The nanobody covered the surface around the active-site cysteines of a thioredoxin from an Alphaproteobacteria bacterium, where a tryptophan-bearing loop runs into a helix and other loops lie alongside. Every structure and binding outcome described here was computed rather than measured.

Target sequence: MKVINDGEFAAEIQNSDVPVLVDFFAEWCSPCRQLTPVLEEVSNELGGKLKVVKMNIDDSPETPTNFGVRGIPTLIMFKNGEAVATHTGAMTKSKLTAWLNEQLD

Starting nanobody, numbered sequentially rather than by an antibody scheme: EVQLVESGGGLVQPGGSLRLSCAASGYTFSRLDMGWYRQAPGKGREFVAAIFWDGGTLYADSVKGRFTISRDNSKNTVYLQMNSLRAEDTAVYYCAAAISTDASPRYWGQGTQVTVSS

Predicted complex (target, then binder):
Amino acid sequence: MKVINDGEFAAEIQNSDVPVLVDFFAEWCSPCRQLTPVLEEVSNELGGKLKVVKMNIDDSPETPTNFGVRGIPTLIMFKNGEAVATHTGAMTKSKLTAWLNEQLD
Amino acid sequence: EVQLVESGGGLVQPGGSLRLSCAASGYTFSRLDMGWYRQAPGKGREFVAAIFWDGGTLYADSVKGRFTISRDNSKNTVYLQMNSLRAEDTAVYYCAAAISTDASPRYWGQGTQVTVSS
């Protein structure tokens, strides 16, 4: 999964033909570390229906501030450049899959 | 409340080694993520290494291959073995801890000075 910074964010959201899921994380974050392999699995299963990128909040603090990220990990789904869903905290694979399917047609 | 006490700092020549220790009390140690930050004069606090409750490790790129973090749950202690020390490693080293369900370290030691100088 691609890690993007504050400068890349707008282009990644605006230039995507599919919904974009952004995982806001930090390197020292046990629940973030637990979520990453689950997110990799689900992302692979969804194929080209969803674009998944990660943002390190310590390296790129502007975007999480702008979208009101107060805890990590936080997942925000973007459709057509707009934030449409947010989840804070780690999830099991089944919960993540269900949550993502609610957001995708 | 979690209390952290560092030891093992000192003066060492370039290329030398030191082993830092951090004893933790006030919480179930096997449920703590433990780590080290450092702060050089005139600089911000910088991440060095972490060892999580499950044994997973994380290192800053600047110390990979030279530093090794380990833990001994029977002694409630985390260690930082620092090899091939460089002048750039000179800093106050702080032990840090997080409860394993937390996203970032919340508890800090007082620091121990490491000076690498010829």

This design was the first baseline, the running best from which each candidate was made and against which it was judged. It surrounded target Trp28 with Asp33 of CDR1, framework Tyr37 and Phe47, Ala50 and Phe52 of CDR2, and Ala96, Ala98 and Pro105 of CDR3.

The first candidate combined F52E and L58R in CDR2, and predicted affinity fell. Phe52 had rested against target Trp28 and Arg33, and Leu58 against target Glu27. Although the new charges looked complementary to Arg33 and Glu27, no reliable pose emerged, perhaps because nonpolar packing mattered more.

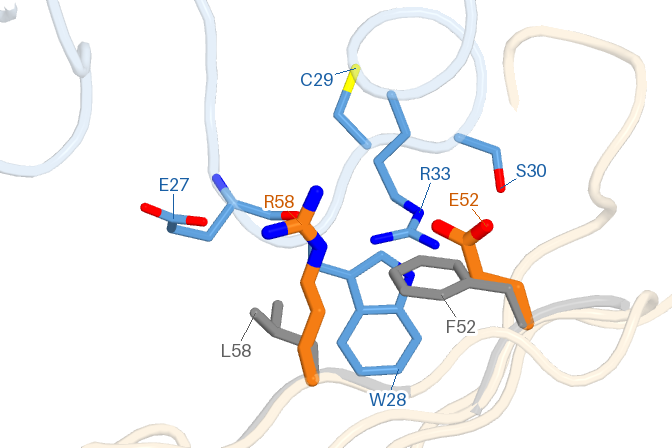
F52E and L58R laid onto the baseline pose near target Glu27, Trp28 and Arg33, with old side chains gray, new ones orange and target residues blue. Each close-up shows one of several predicted models, with close polar atoms joined by dashes; the discussion ignores those that don't recur across predictions.

With A103I in CDR3, the modelled interface deteriorated sharply. Alanine had fitted against target Cys29 and Ile72, possibly leaving no room for a branched side chain, and the variant could not be placed with confidence.

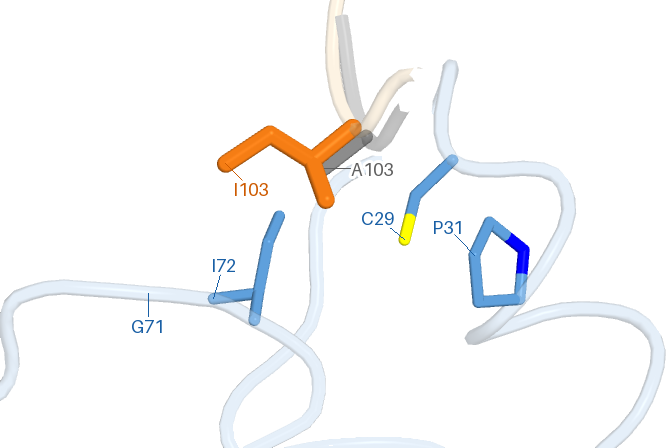
A103I beside target Cys29, Pro31 and Ile72.

A103T was strongly disfavored by the calculation. Threonine is smaller and more polar than isoleucine, yet it too gave no dependable pose. Both branch at the beta carbon, which suggested a problem of shape.

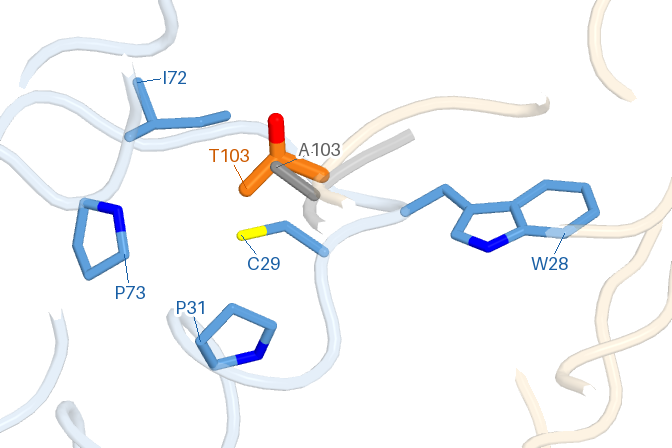
A103T laid onto the baseline pose near target Cys29, Pro31 and Ile72.

The CDR3 replacement T101V lowered predicted affinity. Thr101 had only grazed target Pro31, so its contacts did not explain why exchanging a hydroxyl for a methyl left the pose uncertain.

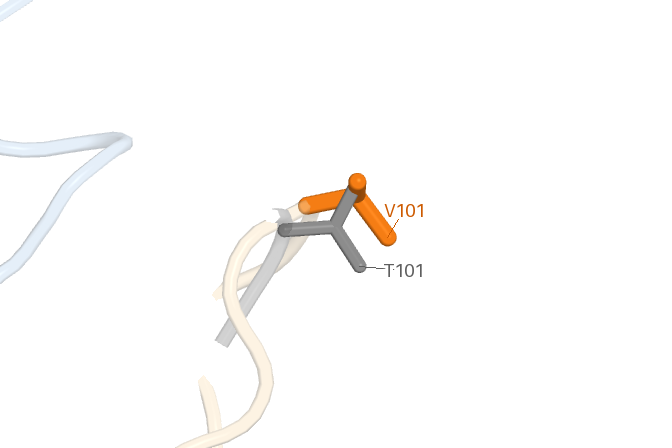
T101V, with no target residue close enough to draw.

Next door, D102N was disfavored by the calculation. Asp102 had lain at the fringe of target Ser30 and Pro31. Removing its charge while keeping its shape unsettled the prediction, for no reason evident in those contacts.

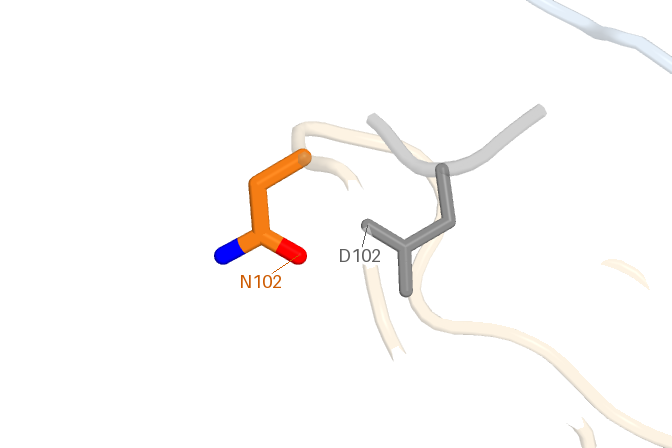
D102N laid onto the baseline pose, with no target residue in drawing range.

When D33W and M34F in CDR1 were combined with W53S in CDR2, predicted affinity fell steeply. Asp33 had hydrogen-bonded to target Ser30, while Met34 had brushed target Trp28 and Trp53 had skimmed target Ser30 and Gln34. No trustworthy pose remained. Losing the hydrogen bond was a plausible cause, but the three effects were inseparable.

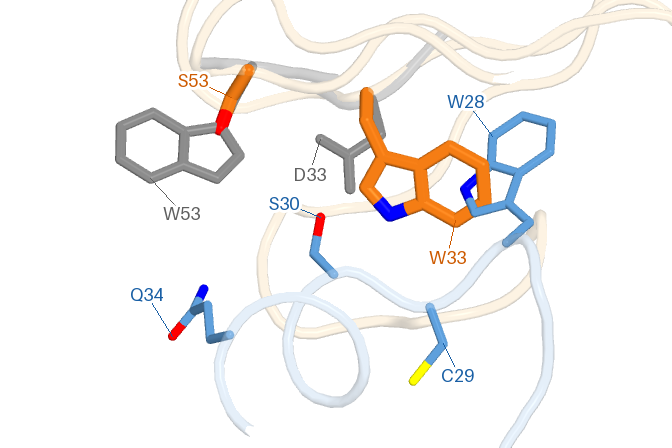
D33W and W53S laid onto the baseline pose near target Trp28, Ser30 and Gln34.

S100K in CDR3 made the modelled interface deteriorate greatly. Serine had scarcely reached target Ser30 and Pro31, and the lysine variant found no clear placement. Length or charge may have been responsible, but the contacts did not say.

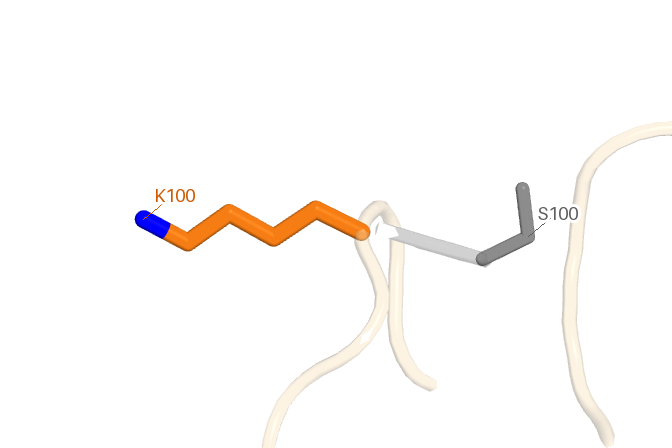
S100K laid onto the baseline pose, with no target residue near enough to show.

G35F in CDR1 was heavily disfavored by the calculation. Gly35 had lain just within reach of target Trp28, and a phenyl ring may have claimed space the indole needed, though there was no firm pose to confirm it.

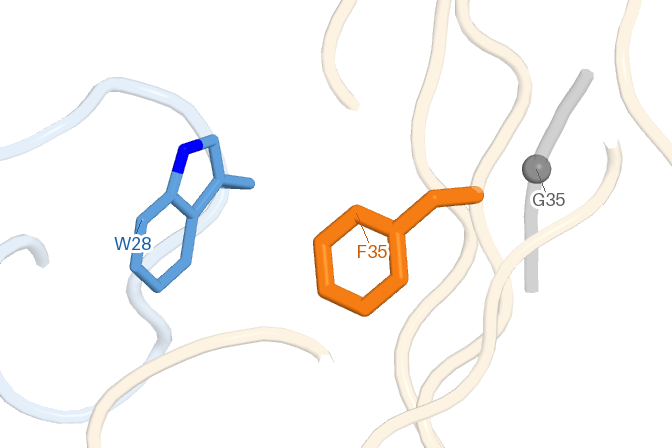
G35F beside target Trp28.

Pairing F52H with D102E sent predicted affinity far down. The ring against target Trp28 and Arg33 became more polar, and the acid near target Ser30 and Pro31 grew longer. The resulting complex was uncertain, and neither replacement could be blamed alone.

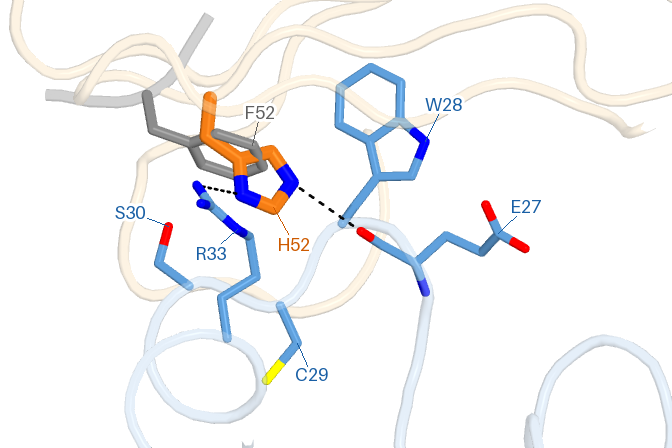
F52H near target Trp28 and Arg33.

With F52Y alone, the modelled interface deteriorated. One added hydroxyl cost the design its reliable pose, suggesting little tolerance for extra length or polarity beside target Trp28 and Arg33. The starting design was still the baseline.

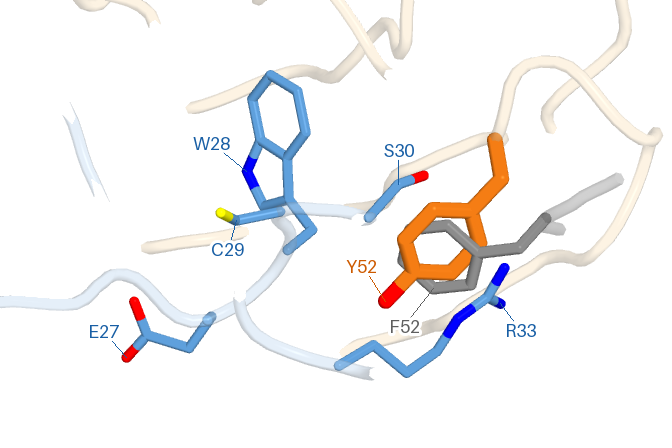
F52Y near target Trp28 and Arg33.

A candidate carrying A96F, P105E and R106I in CDR3 was favored by the calculation and became the baseline. Phe96 kept alanine's contact with target Trp28 but offered a broader, aromatic surface. Glu105 gave up proline's contact with that tryptophan and only brushed target Gly71, whereas Ile106 met both, where arginine had held no steady contact.

The pose also shifted. Binder Asp33 and Tyr37 stopped packing against the tryptophan and gained hydrogen bonds, Asp33 to the backbone of target Ser30 and Tyr37 to target Trp28 and Asp58. This candidate alone could not apportion the credit.

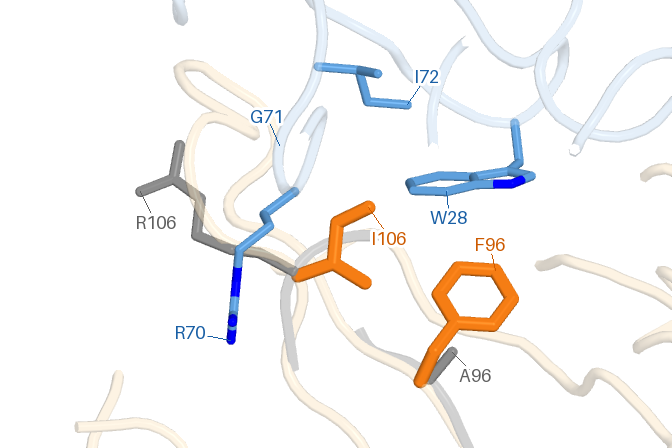
R106I and A96F near target Trp28 and Gly71, with the old binder laid onto the new pose.

On this baseline, F52V raised predicted affinity and was carried forward. Valine stayed against target Trp28 and let go of target Arg33, so that contact was evidently dispensable here. A compact nonpolar side chain seemed to suit the site, although the earlier, more polar replacements had been tried in a different background.

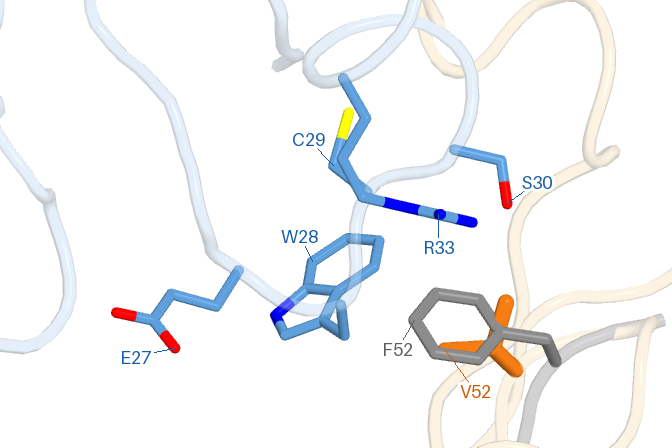
F52V near target Trp28 and Arg33.

The reversion F96A made predicted affinity fall sharply. Alanine no longer held steady contact with target Trp28. Binder Asp33 regained its packing there, but Ile106 lost its own, and binder Ala103 lost a backbone hydrogen bond with target Ile72. This isolated the value of Phe96, which appeared to support the surrounding interface as well, and it was retained.

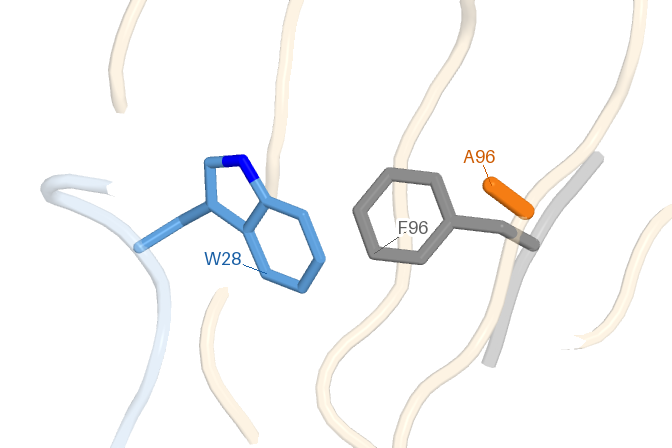
F96A beside target Trp28.

Together, V52Y, F96A and I106F were strongly disfavored by the calculation. All three positions had touched target Trp28, and no convincing pose survived. Rings at 52 and 106 thus failed to make up for the one removed at 96, though their own effects remained unknown.

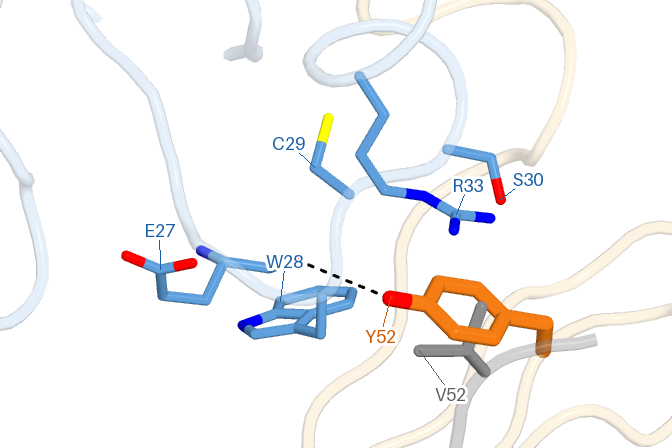
V52Y near target Trp28 and Arg33.

With D33I and A103L, the modelled interface deteriorated severely, leaving no credible pose. Isoleucine's side chain could not reproduce the hydrogen bonds from Asp33 to target Ser30 and its backbone. Ala103 had sat against target Pro31 while pairing backbones with target Ile72, a close approach that leucine may have obstructed. Either change might have sufficed.

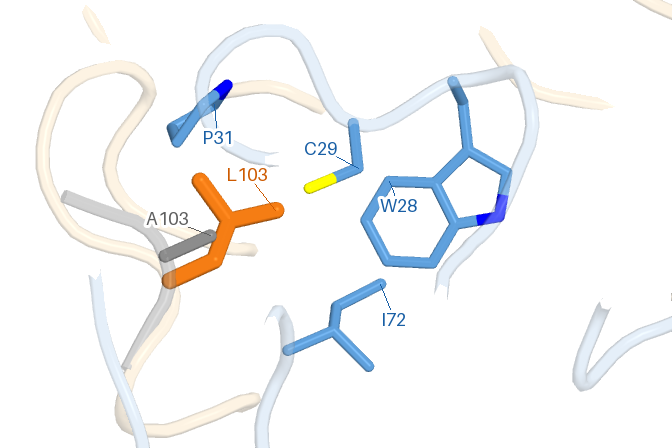
A103L near target Cys29, Pro31 and Ile72.

S104T in CDR3 lowered predicted affinity. Serine had nestled against target Thr88, whereas threonine made only glancing contact with it and with target Gly71. The extra methyl may have prevented a close fit.

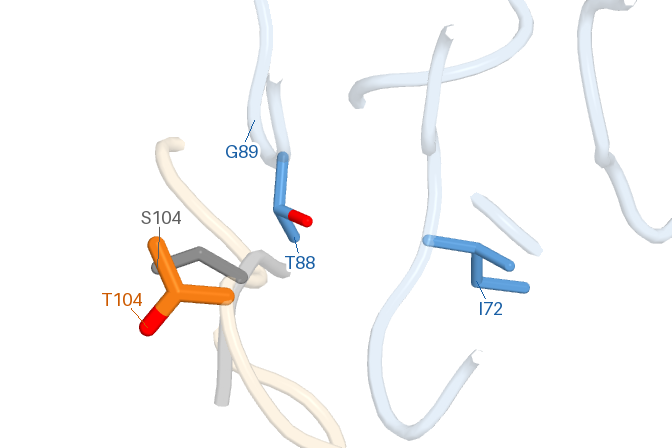
S104T near target Ile72, Thr88 and Gly89.

L58M left predicted affinity essentially unchanged. Methionine covered target Glu27 and Trp28 as leucine had, in keeping with their similar size and nonpolar character. The baseline kept leucine.

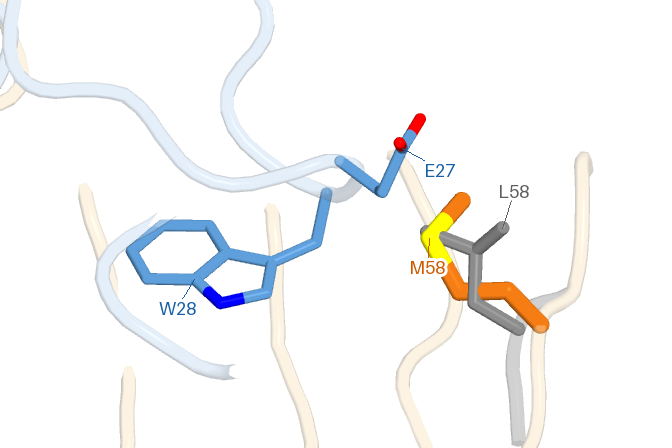
L58M beside target Glu27 and Trp28.

With A98L in CDR3, the modelled interface improved, and the replacement was kept. Alanine had reached only target Trp28, while leucine extended to Cys29 and Pro31, probably filling spare nonpolar space. Binder Tyr37 regained packing against the tryptophan. A backbone hydrogen bond formed between binder Ile106 and target Arg70, as the one between binder Ala103 and target Ile72 disappeared.

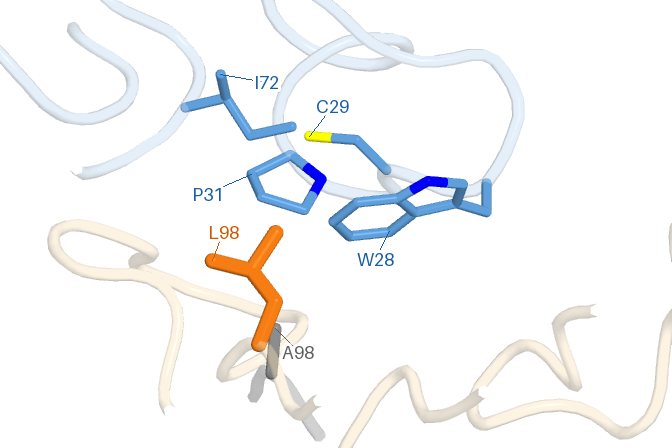
A98L near target Trp28, Cys29 and Pro31.

L58Y together with S100I was favored by the calculation and became the baseline. Tyr58 preserved the contacts with target Glu27 and Trp28 and added a hydrogen bond to target Arg33. Ile100 settled against the nonpolar ring of target Pro31, which serine had hardly touched. Elsewhere, binder Asp33 packed against the tryptophan again, and Leu98 drew back from target Cys29. Both replacements made plausible contributions, but neither was tested alone.

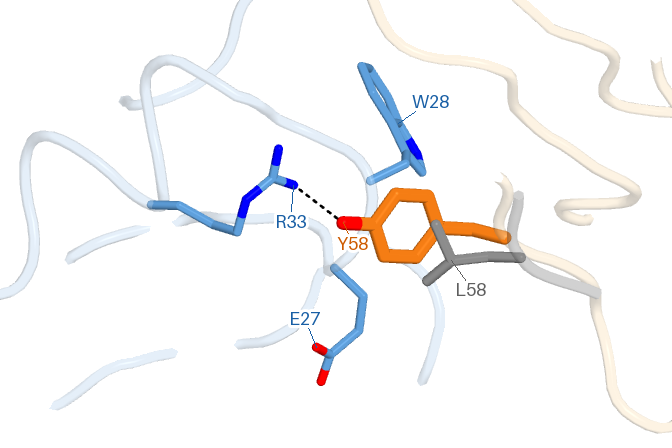
L58Y near target Glu27, Trp28 and Arg33.

That candidate was the best overall. It carried F52V, L58Y, A96F, A98L, S100I, P105E and R106I, had a confidently modelled interface, and far exceeded the start in predicted affinity.

Final sequence: EVQLVESGGGLVQPGGSLRLSCAASGYTFSRLDMGWYRQAPGKGREFVAAIVWDGGTYYADSVKGRFTISRDNSKNTVYLQMNSLRAEDTAVYYCFALIITDASEIYWGQGTQVTVSS

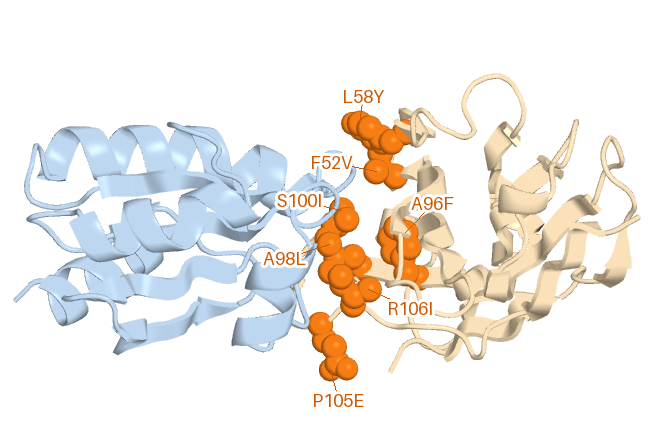
The whole final complex, with the target pale blue, the binder pale orange and side chains that differ from the start as orange spheres.

Above all, the predictions favored a largely nonpolar enclosure for target Trp28, built from binder Tyr37, Phe47, Ala50, Val52, Tyr58, Phe96 and Leu98. Single replacements supported an aromatic ring at 96, a compact aliphatic side chain at 52 and a larger one at 98. Around this core, the favored design hydrogen-bonded through Asp33 to target Ser30, Tyr37 to target Trp28 and Asp58, and Tyr58 to target Arg33. Its Leu98, Ile100 and Ala103 covered target Pro31, while the backbones of its Asp102 and Ile106 paired with target Ala90 and Arg70, respectively.

In the backgrounds tried, the predictions argued against enlarging binder Gly35, Ala103 or Ser104, and against tyrosine at 52, alanine at 96 or lysine at 100. Even the conservative T101V and D102N were disfavored, so light contact did not mark a position as free to change.